The target was a pentapeptide repeat-containing protein from Rhodobacterales.

Target sequence: MYAIPLVATLLLAAQNASADPNAEIRMLGNCADCAITGEDYSDRPLMGLDLSNADVSDVDFSNTSMSVAVLDGARLNGVNFDGADLRGATFVNARLSNVSFAGADLTGAVFEGAVLVDSDLSAARLCKTQLPDDAMANDGCGEN

Starting minibinder sequence: GLSEKEKEEVFDFIEIKADVMADMLDNGIPGVPEDDKELKEEVMEDRINKHVKTLPIPKEDEEEYKEELKREIERRRR

Predicted complex (target, then binder):
């Protein structure tokens, strides 16, 4: 008697909207429009990661290499960027609530149109940093 | 057009981005095989396009500054 193989066991395809976004948290990963909650990505090389329009809550990005990351239009709630390399990263029109940047490097970062709530940029290195009001911050450049 | 001060600020952004992007290309991209050059170029082109849109420039100048960023990346490649 032959057992019929269960074809349903081959249907492991994740649904696109809820596919494992953790696989996209990598250098030059595409996590645009992702939803990420409660993850620890500290110390990872994430240069050029695309989080545009992502919904990110209670995530640890401390001490990451996130230079030239794209966070335009992202909603960030309770996110930790402490000690992160964010040189040239962009937060255009992002919404930040309870986001920490202590010791982060925001050299060349862009916050045009961003809304910051309980998210203090002054604890980061600000050199050639475009602030939400379009002003340039150079406090962290030191002596020219 | 942009004032000379505004052009200087845009160039500063381009230099910072080009430094980082050239280093990324020189050191390889985790999860992308080194012999899959088409994928690497496609992903990097996508990011270059996104970053050019963040520059404080008029929309009609985006193509000019995209080419400038690409040139600066290539100048910095090993």
């Amino acid at each position: 008697m032959y057992a019929i193989p269960l074809v349903a066991t081959l249907l492991l395809a994740a649904q696109n909207a809820s596919a494992d976004p953790n696989a996209e948290i990598r250098m030059l990963g595409n996590c645009a429009d992702c939803a990420i909650t409660g993850e620890d990505y500290s110390d990872r090389p994430l240069m050029g990661l695309d989080l545009s329009n992502a919904d990110v809550s209670d995530v640890d990005f401390s001490n990451t290499s996130m230079s030239v990351a794209v966070l335009d239009g992202a909603r960030l709630n309770g996110v930790n960027f402490d000690g992160a390399d964010l040189r040239g990263a962009t937060f255009v029109n992002a919404r930040l609530s309870n986001v920490s940047f202590a010791g982060a490097d925001l050299t060349g970062a862009v916050f045009e149109g961003a809304v910051l709530v309980d998210s203090d940029l002054s604890a980061a290195r600000l050199c050639k940093t475009q602030l939400p009001d379009d002003a340039m911050a150079n406090d962290g450049c030191g002596e020219n | 057009g942009l004032s000379e001060k505004e052009k200087e600020e845009v160039f500063d952004f381009i230099e910072i981005k080009a430094d980082v992007m050239a280093d990324m290309l020189d050191n390889g991209i985790p999860g992308v095989p080194e012999d899959d050059k088409e994928l690497k170029e496609e992903v990097m082109e996508d990011r270059i396009n996104k970053h050019v849109k963040t520059l404080p420039i008029p929309k009609e100048d985006e193509e000019e500054y995209k080419e400038e960023l690409k040139r600066e990346i290539e100048r910095r490649r090993r």

All structures and binding effects described here were computed rather than measured, and they may be mistaken.

Predicted affinity for the p.Val20Phe variant fell sharply relative to the starting design, which served as the first baseline. Val20, in the binder's first helix, had rested against target loop residues Ser67 and Val68. With phenylalanine there, the binder could not be placed reliably on the target. The site probably suited a compact hydrophobic side chain and had no room for an aromatic ring.

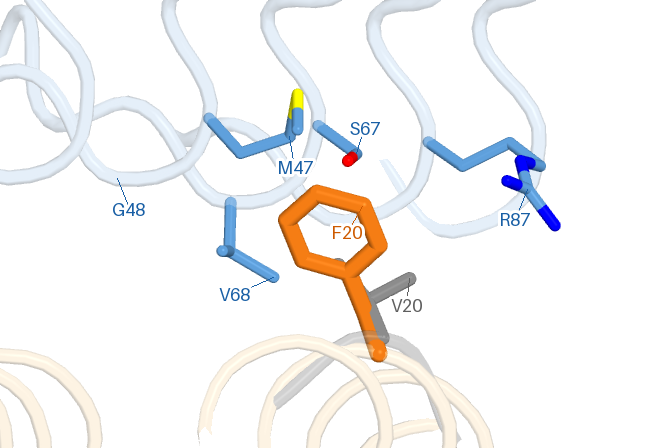
Close-up of p.Val20Phe laid onto the baseline pose, with the old side chain gray, the new one orange and target residues, including Ser67 and Val68, blue. Each close-up shows one of several predicted models, with close polar atoms joined by dashes; a bond that most other predictions lack is treated as absent in the text.

The predicted change in binding for p.Met21Ala was a large decrease. Binder Met21, next along the same helix, had also leaned on target Val68, and the variant settled into no dependable binding position. Alanine was probably too short to cover that valine, giving up the hydrophobic contact that methionine supplied.

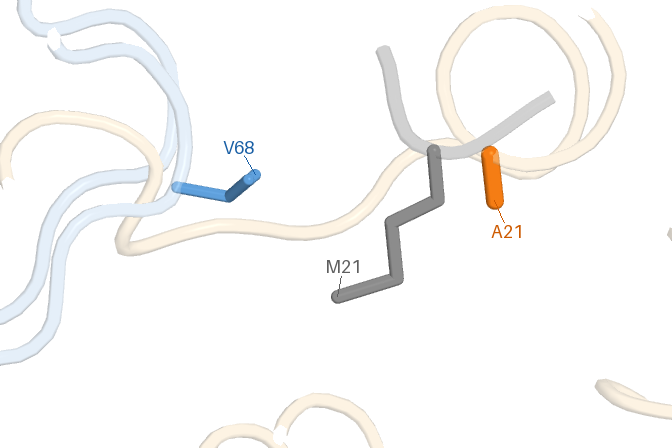
The p.Met21Ala mutation laid onto the baseline pose, beside target Val68.

Binding was evaluated for p.Lys17Arg, which was predicted to neither help nor hurt appreciably. In the first helix, binder Lys17 had lain against target Val68 and hydrogen-bonded to the backbone of Gly88. Arginine kept these interactions, pressed against Gly88 and added a hydrogen bond to the backbone of Gly108. However, binder Phe13 lost contact with target Gly108 and Met136, which may have cancelled the gain. The baseline kept lysine.

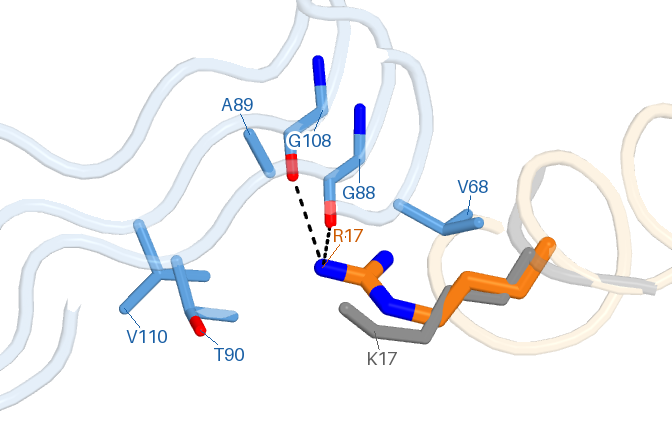
Close-up of p.Lys17Arg with target Val68, Gly88 and Gly108.

Carrying p.Pro56Ser, the binder was predicted to attach much less firmly. Pro56 sat in a loop after the binder's second helix and had no consistent contact with the target, yet the serine variant yielded no convincing complex. The contacts did not explain this. Proline restricts the backbone, so it may have helped hold the binder in shape.

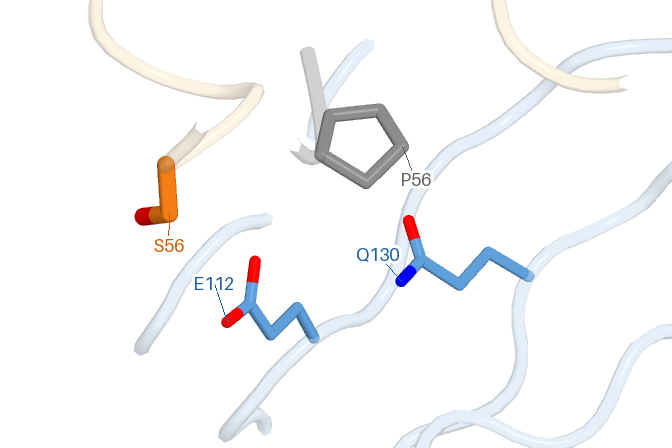
The p.Pro56Ser mutation laid onto the baseline pose, with target Glu112 and Gln130.

Modelled affinity for the p.Lys50Tyr variant dropped steeply. Binder Lys50, in the second helix, had formed a salt bridge with Asp50 in a target loop. With tyrosine, the binder's placement became uncertain. An uncharged ring cannot make that ion pair, and the loss of a positive partner for the aspartate was the likely cause.

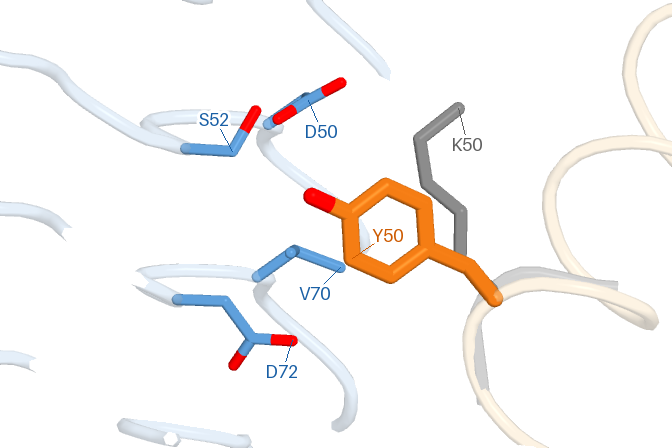
Close-up of p.Lys50Tyr with target Asp50, Ser52, Val70 and Asp72.

For p.Met24Phe, the computed change in binding was a decrease. Binder Met24, in the first helix, had nestled against target Leu28 and Met47. Phenylalanine touched both and reached target Met27 as well, while binder Ile29 lost its own contact with Met27. The rigid ring may have displaced a neighbor where the flexible methionine fitted alongside it. The baseline was unchanged.

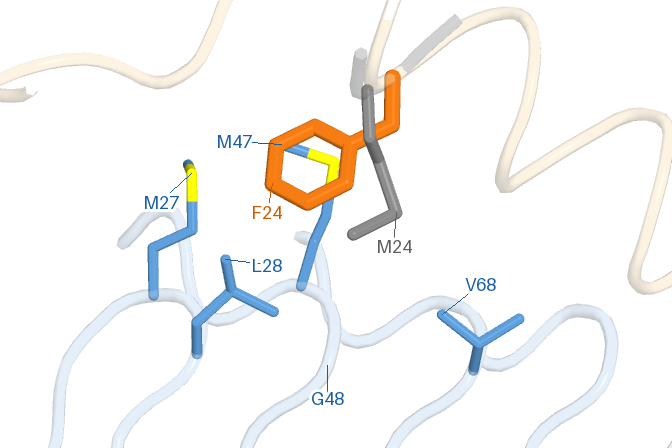
Close-up of p.Met24Phe with target Met27, Leu28 and Met47.

When p.Lys50Glu was evaluated, it was predicted to hurt binding severely. The binder lysine that had paired with target Asp50 became an acid, and no reliable complex emerged. Glutamate would be expected to repel the aspartate. Together with the tyrosine variant, this suggested that the position depended on a positive charge.

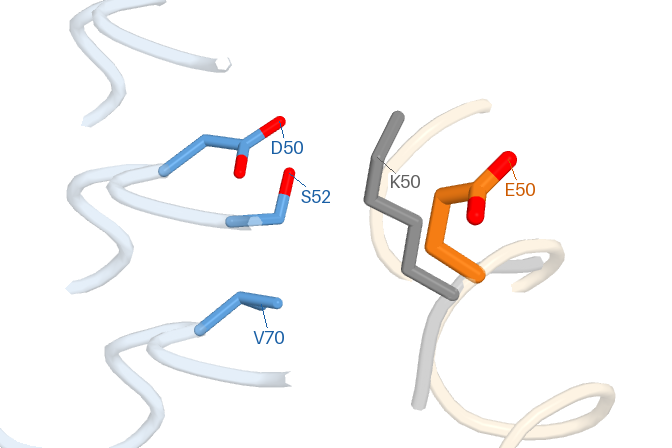
The p.Lys50Glu mutation laid onto the baseline pose, with target Asp50, Ser52 and Val70.

With p.Lys17Met, the binder was expected to hold the target far less firmly. No trustworthy arrangement of the two proteins was found. Methionine could in principle have covered target Val68 as the lysine's carbon chain did, but it could not donate the hydrogen bond to the Gly88 backbone. Since arginine had been tolerated, binder position 17 appeared to need a long side chain with a positive, hydrogen-donating tip.

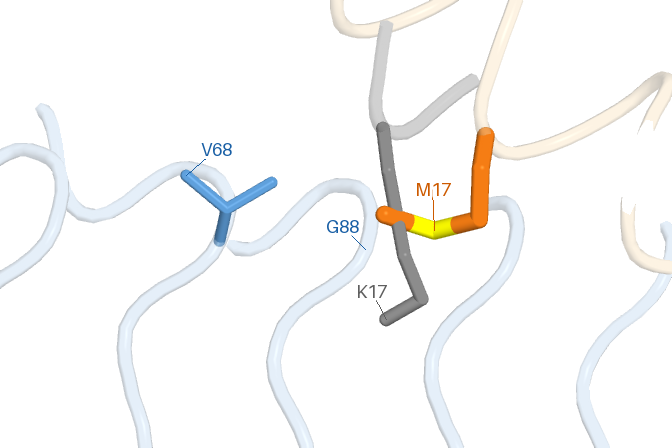
Close-up of p.Lys17Met with target Val68 and Gly88.

Predicted affinity for the p.Asp46Glu variant stayed about the same. Binder Asp46, in the second helix, lay close to the like charge of target Asp50, and so did the longer glutamate. Elsewhere, binder Met24 gained contact with target Met27 and binder Lys50 hydrogen-bonded to target Ser52, while binder Arg47 lost its hydrogen bond to the backbone of target Leu28. Exchanging one acid for another presumably left the repulsion in place, and the mutation was not kept.

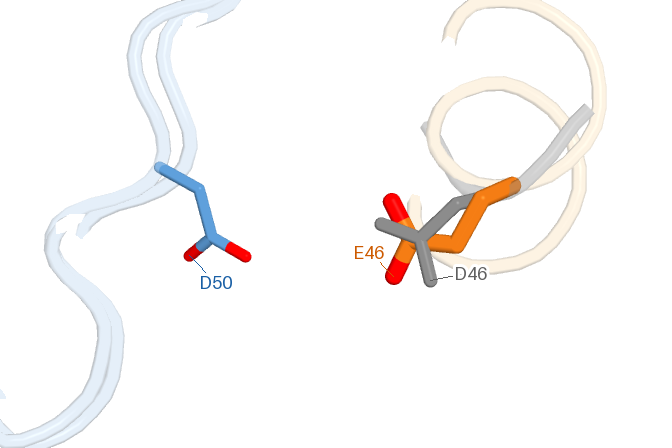
Close-up of p.Asp46Glu with target Asp50.

The predicted change in binding for p.Leu39Glu was an increase. Neither leucine nor glutamate made a lasting contact with the target from this position in the binder's second helix, so the contacts offered no explanation. Glutamate may have suited a solvent-exposed site better, or acted through longer-range electrostatics. This variant became the baseline.

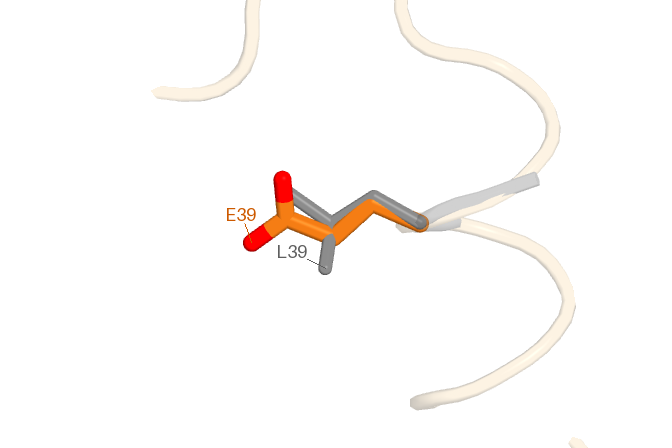
Close-up of p.Leu39Glu, with no target residue near enough to be drawn.

Evaluation of p.Ile16Gln indicated that it would hurt predicted binding badly. In the baseline, Ile16 of the binder's first helix was tucked against target Arg87, Thr107 and Lys128. The glutamine variant had no well-defined position on the target. Although those target residues are polar, their carbon atoms offer a surface for hydrophobic packing, which the branched isoleucine probably fitted better than a longer, flexible amide did.

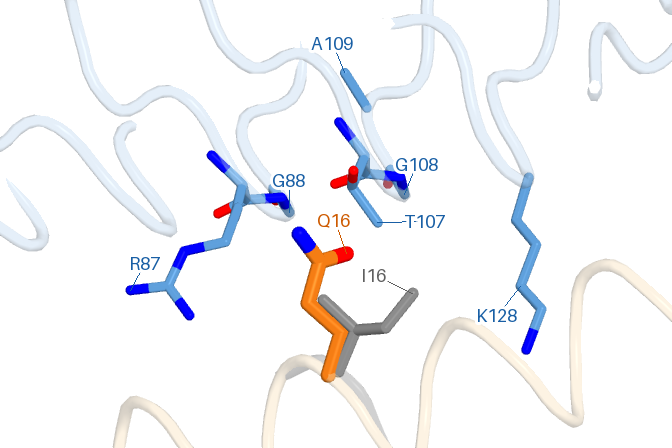
The p.Ile16Gln mutation laid onto the baseline pose, with target Arg87, Thr107 and Lys128.

Carrying p.Phe13Tyr, the binder was predicted to attach less firmly. Binder Phe13, in the first helix, lay on target Gly108, Val110 and Met136, and tyrosine touched the same residues, so the contacts alone did not account for the decline. The added hydroxyl may have been costly to bury on this largely nonpolar patch without a hydrogen-bond partner. Phenylalanine stayed in the baseline.

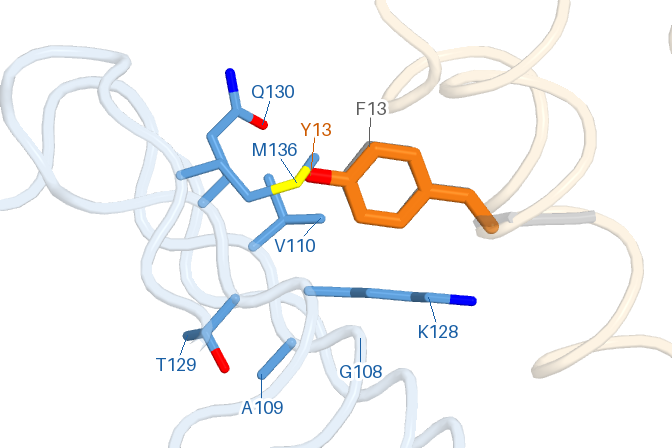
Close-up of p.Phe13Tyr with target Gly108, Val110 and Met136.

Computed affinity for the p.Val20Ser variant went down greatly. Serine replaced the binder valine that had sat against target Ser67 and Val68, and the binder no longer docked convincingly. Being smaller and polar, serine probably left the spot poorly filled. Read alongside the phenylalanine variant, this pointed to a need for both nonpolar character and roughly the size of valine.

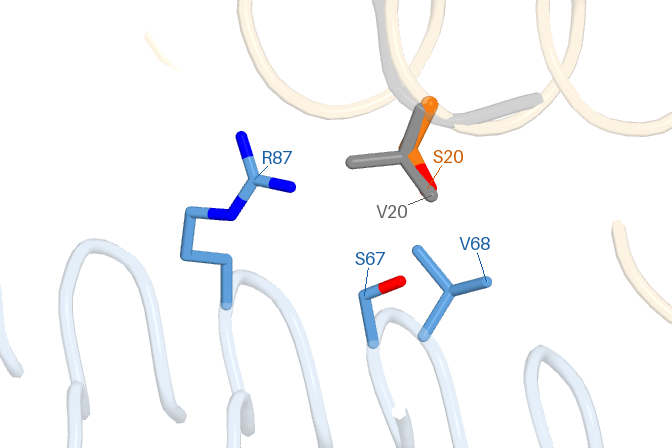
The p.Val20Ser mutation laid onto the baseline pose, with target Ser67, Val68 and Arg87.

For p.Glu9Arg, the modelled change in binding was an increase. Glu9, early in the binder's first helix, had only grazed target Met136. Arginine lay against Met136, hydrogen-bonded to Gln130 and to the backbone of Asp134, and formed a salt bridge with Asp134, all on the target's strands. Its reach and positive charge seemed to suit this acidic spot better than another acid had. The mutation joined p.Leu39Glu in the baseline.

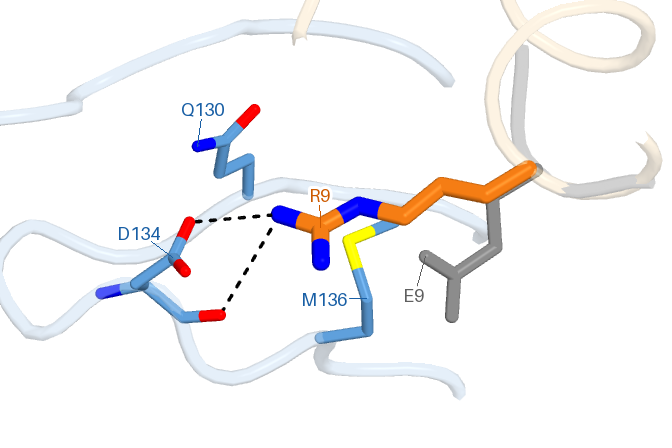
Close-up of p.Glu9Arg with target Gln130, Asp134 and Met136.

Binding was evaluated for p.Gly1Met, which was predicted to help. The binder's first residue had no regular contact with the target as either glycine or methionine, but contacts shifted around the loop between the binder's first and second helices. Binder Pro30 came to rest on target Leu46 and Met47, and the backbone of binder Gly31 hydrogen-bonded to target Arg26. Meanwhile, binder Met24 left target Leu28, and binder Ile29 left Met27 and Leu28. The new loop contacts may have produced the gain, though how the terminal mutation brought them about was unclear. It was carried into the baseline.

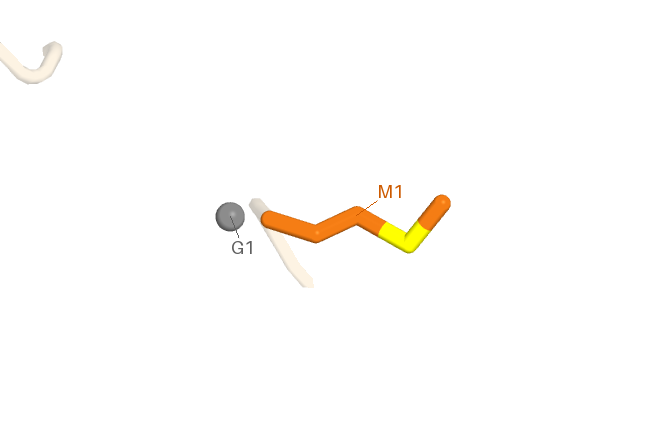
Close-up of p.Gly1Met, with no target residue within drawing range.

With p.Gly31Ala, the binder was expected to attach less firmly. The backbone hydrogen bond from binder Gly31 to Arg26, in a target helix, gave way to simple packing of alanine against that arginine. Binder Pro30 also came away from target Pro45, Leu46 and Met47. Binder Met24, Val43 and Met44 regained contact with target Leu28, apparently without making up the loss. Glycine probably allowed a loop shape that alanine disfavored, and it was retained.

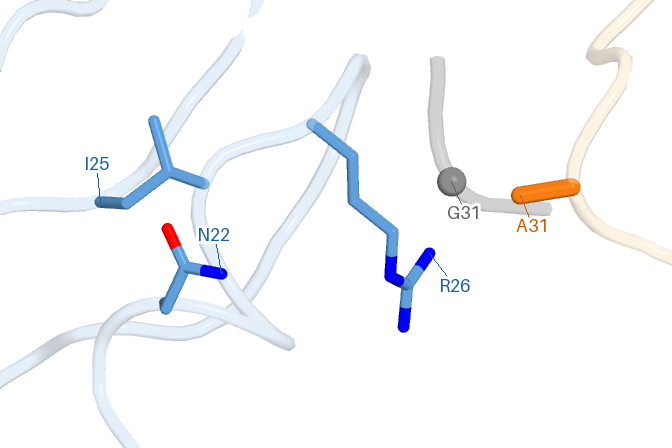
Close-up of p.Gly31Ala with target Asn22, Ile25 and Arg26.

Predicted affinity for the p.Ile16Met variant fell sharply. At binder position 16, methionine kept isoleucine's contacts with target Arg87 and Thr107 but touched Gly108 in place of Lys128. Nearby, binder Phe13 lost contact with target Val110. As both methionine and glutamine had fared poorly, hydrophobicity alone seemed insufficient, and isoleucine's compact, branched shape probably mattered. The baseline kept Ile16.

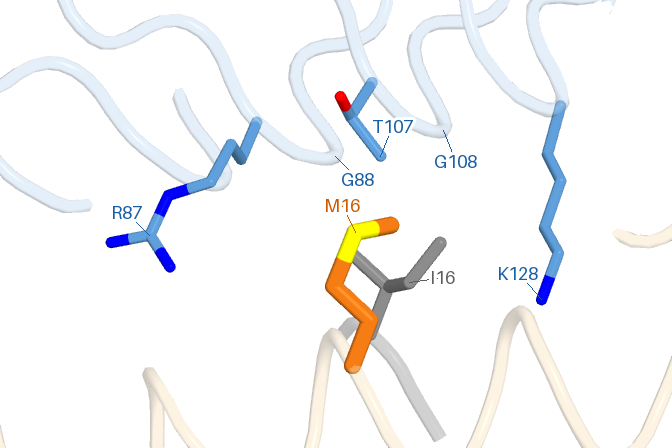
Close-up of p.Ile16Met with target Arg87, Thr107, Gly108 and Lys128.

The best design overall carried p.Gly1Met+p.Glu9Arg+p.Leu39Glu. It was predicted to bind far better than the starting design, and its interface was modelled with confidence.

Final sequence: MLSEKEKERVFDFIEIKADVMADMLDNGIPGVPEDDKEEKEEVMEDRINKHVKTLPIPKEDEEEYKEELKREIERRRR

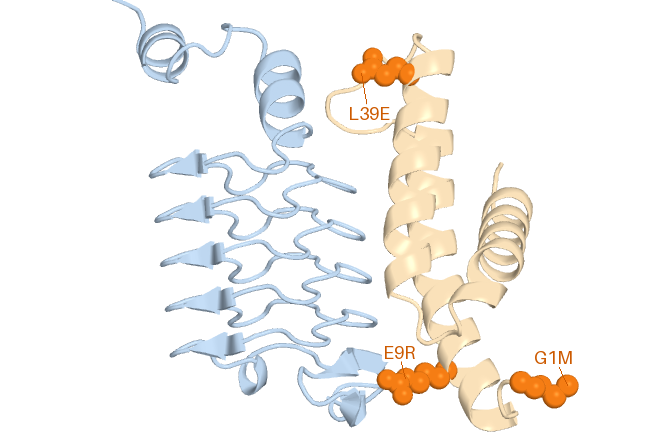
The whole final complex, with the target pale blue, the binder pale orange and the side chains that differ from the start shown as orange spheres.

In the final model, binder Glu39 formed a salt bridge with target Arg26, a contact absent when the mutation was introduced. Binder Arg9 still lay against target Met136, but its polar contacts with Gln130 and Asp134 did not persist, so these were less certain than they had first appeared.

Overall, the predictions favored closely fitted nonpolar side chains along the binder's first helix. These were Phe13 on target Gly108, Val110 and Met136, the branched Ile16 against Arg87, Thr107 and Lys128, the compact Val20 and longer Met21 on Val68, and the flexible Met24 on Met47. They also favored long, positive side chains at three binder positions: arginine at 9, near the target's strands, lysine or arginine at 17, donating a hydrogen bond to the Gly88 backbone, and lysine at 50, pairing with target Asp50. Gly31 and the neighboring Pro30 suited the surface formed by target Arg26 and residues 45 to 47. Away from the core, the binder was predicted to do better with Met1, Glu39 and Pro56, for reasons that remained uncertain.

Other binder residues contributed to the modelled interface but were never varied. Asp12 paired with target Lys128, Arg47 hydrogen-bonded to the backbone of Gly29 and Gly48, His51 engaged Val68 and Val70, and Thr54 rested on Thr90 and Val92.

The predictions argued against aromatic rings at binder positions 20 and 24, a hydroxyl on the ring at 13, smaller side chains at 20 and 21, and long, unbranched ones at 16. They also disfavored removing the positive charge at 17 or 50 and replacing Gly31 with alanine or Pro56 with serine.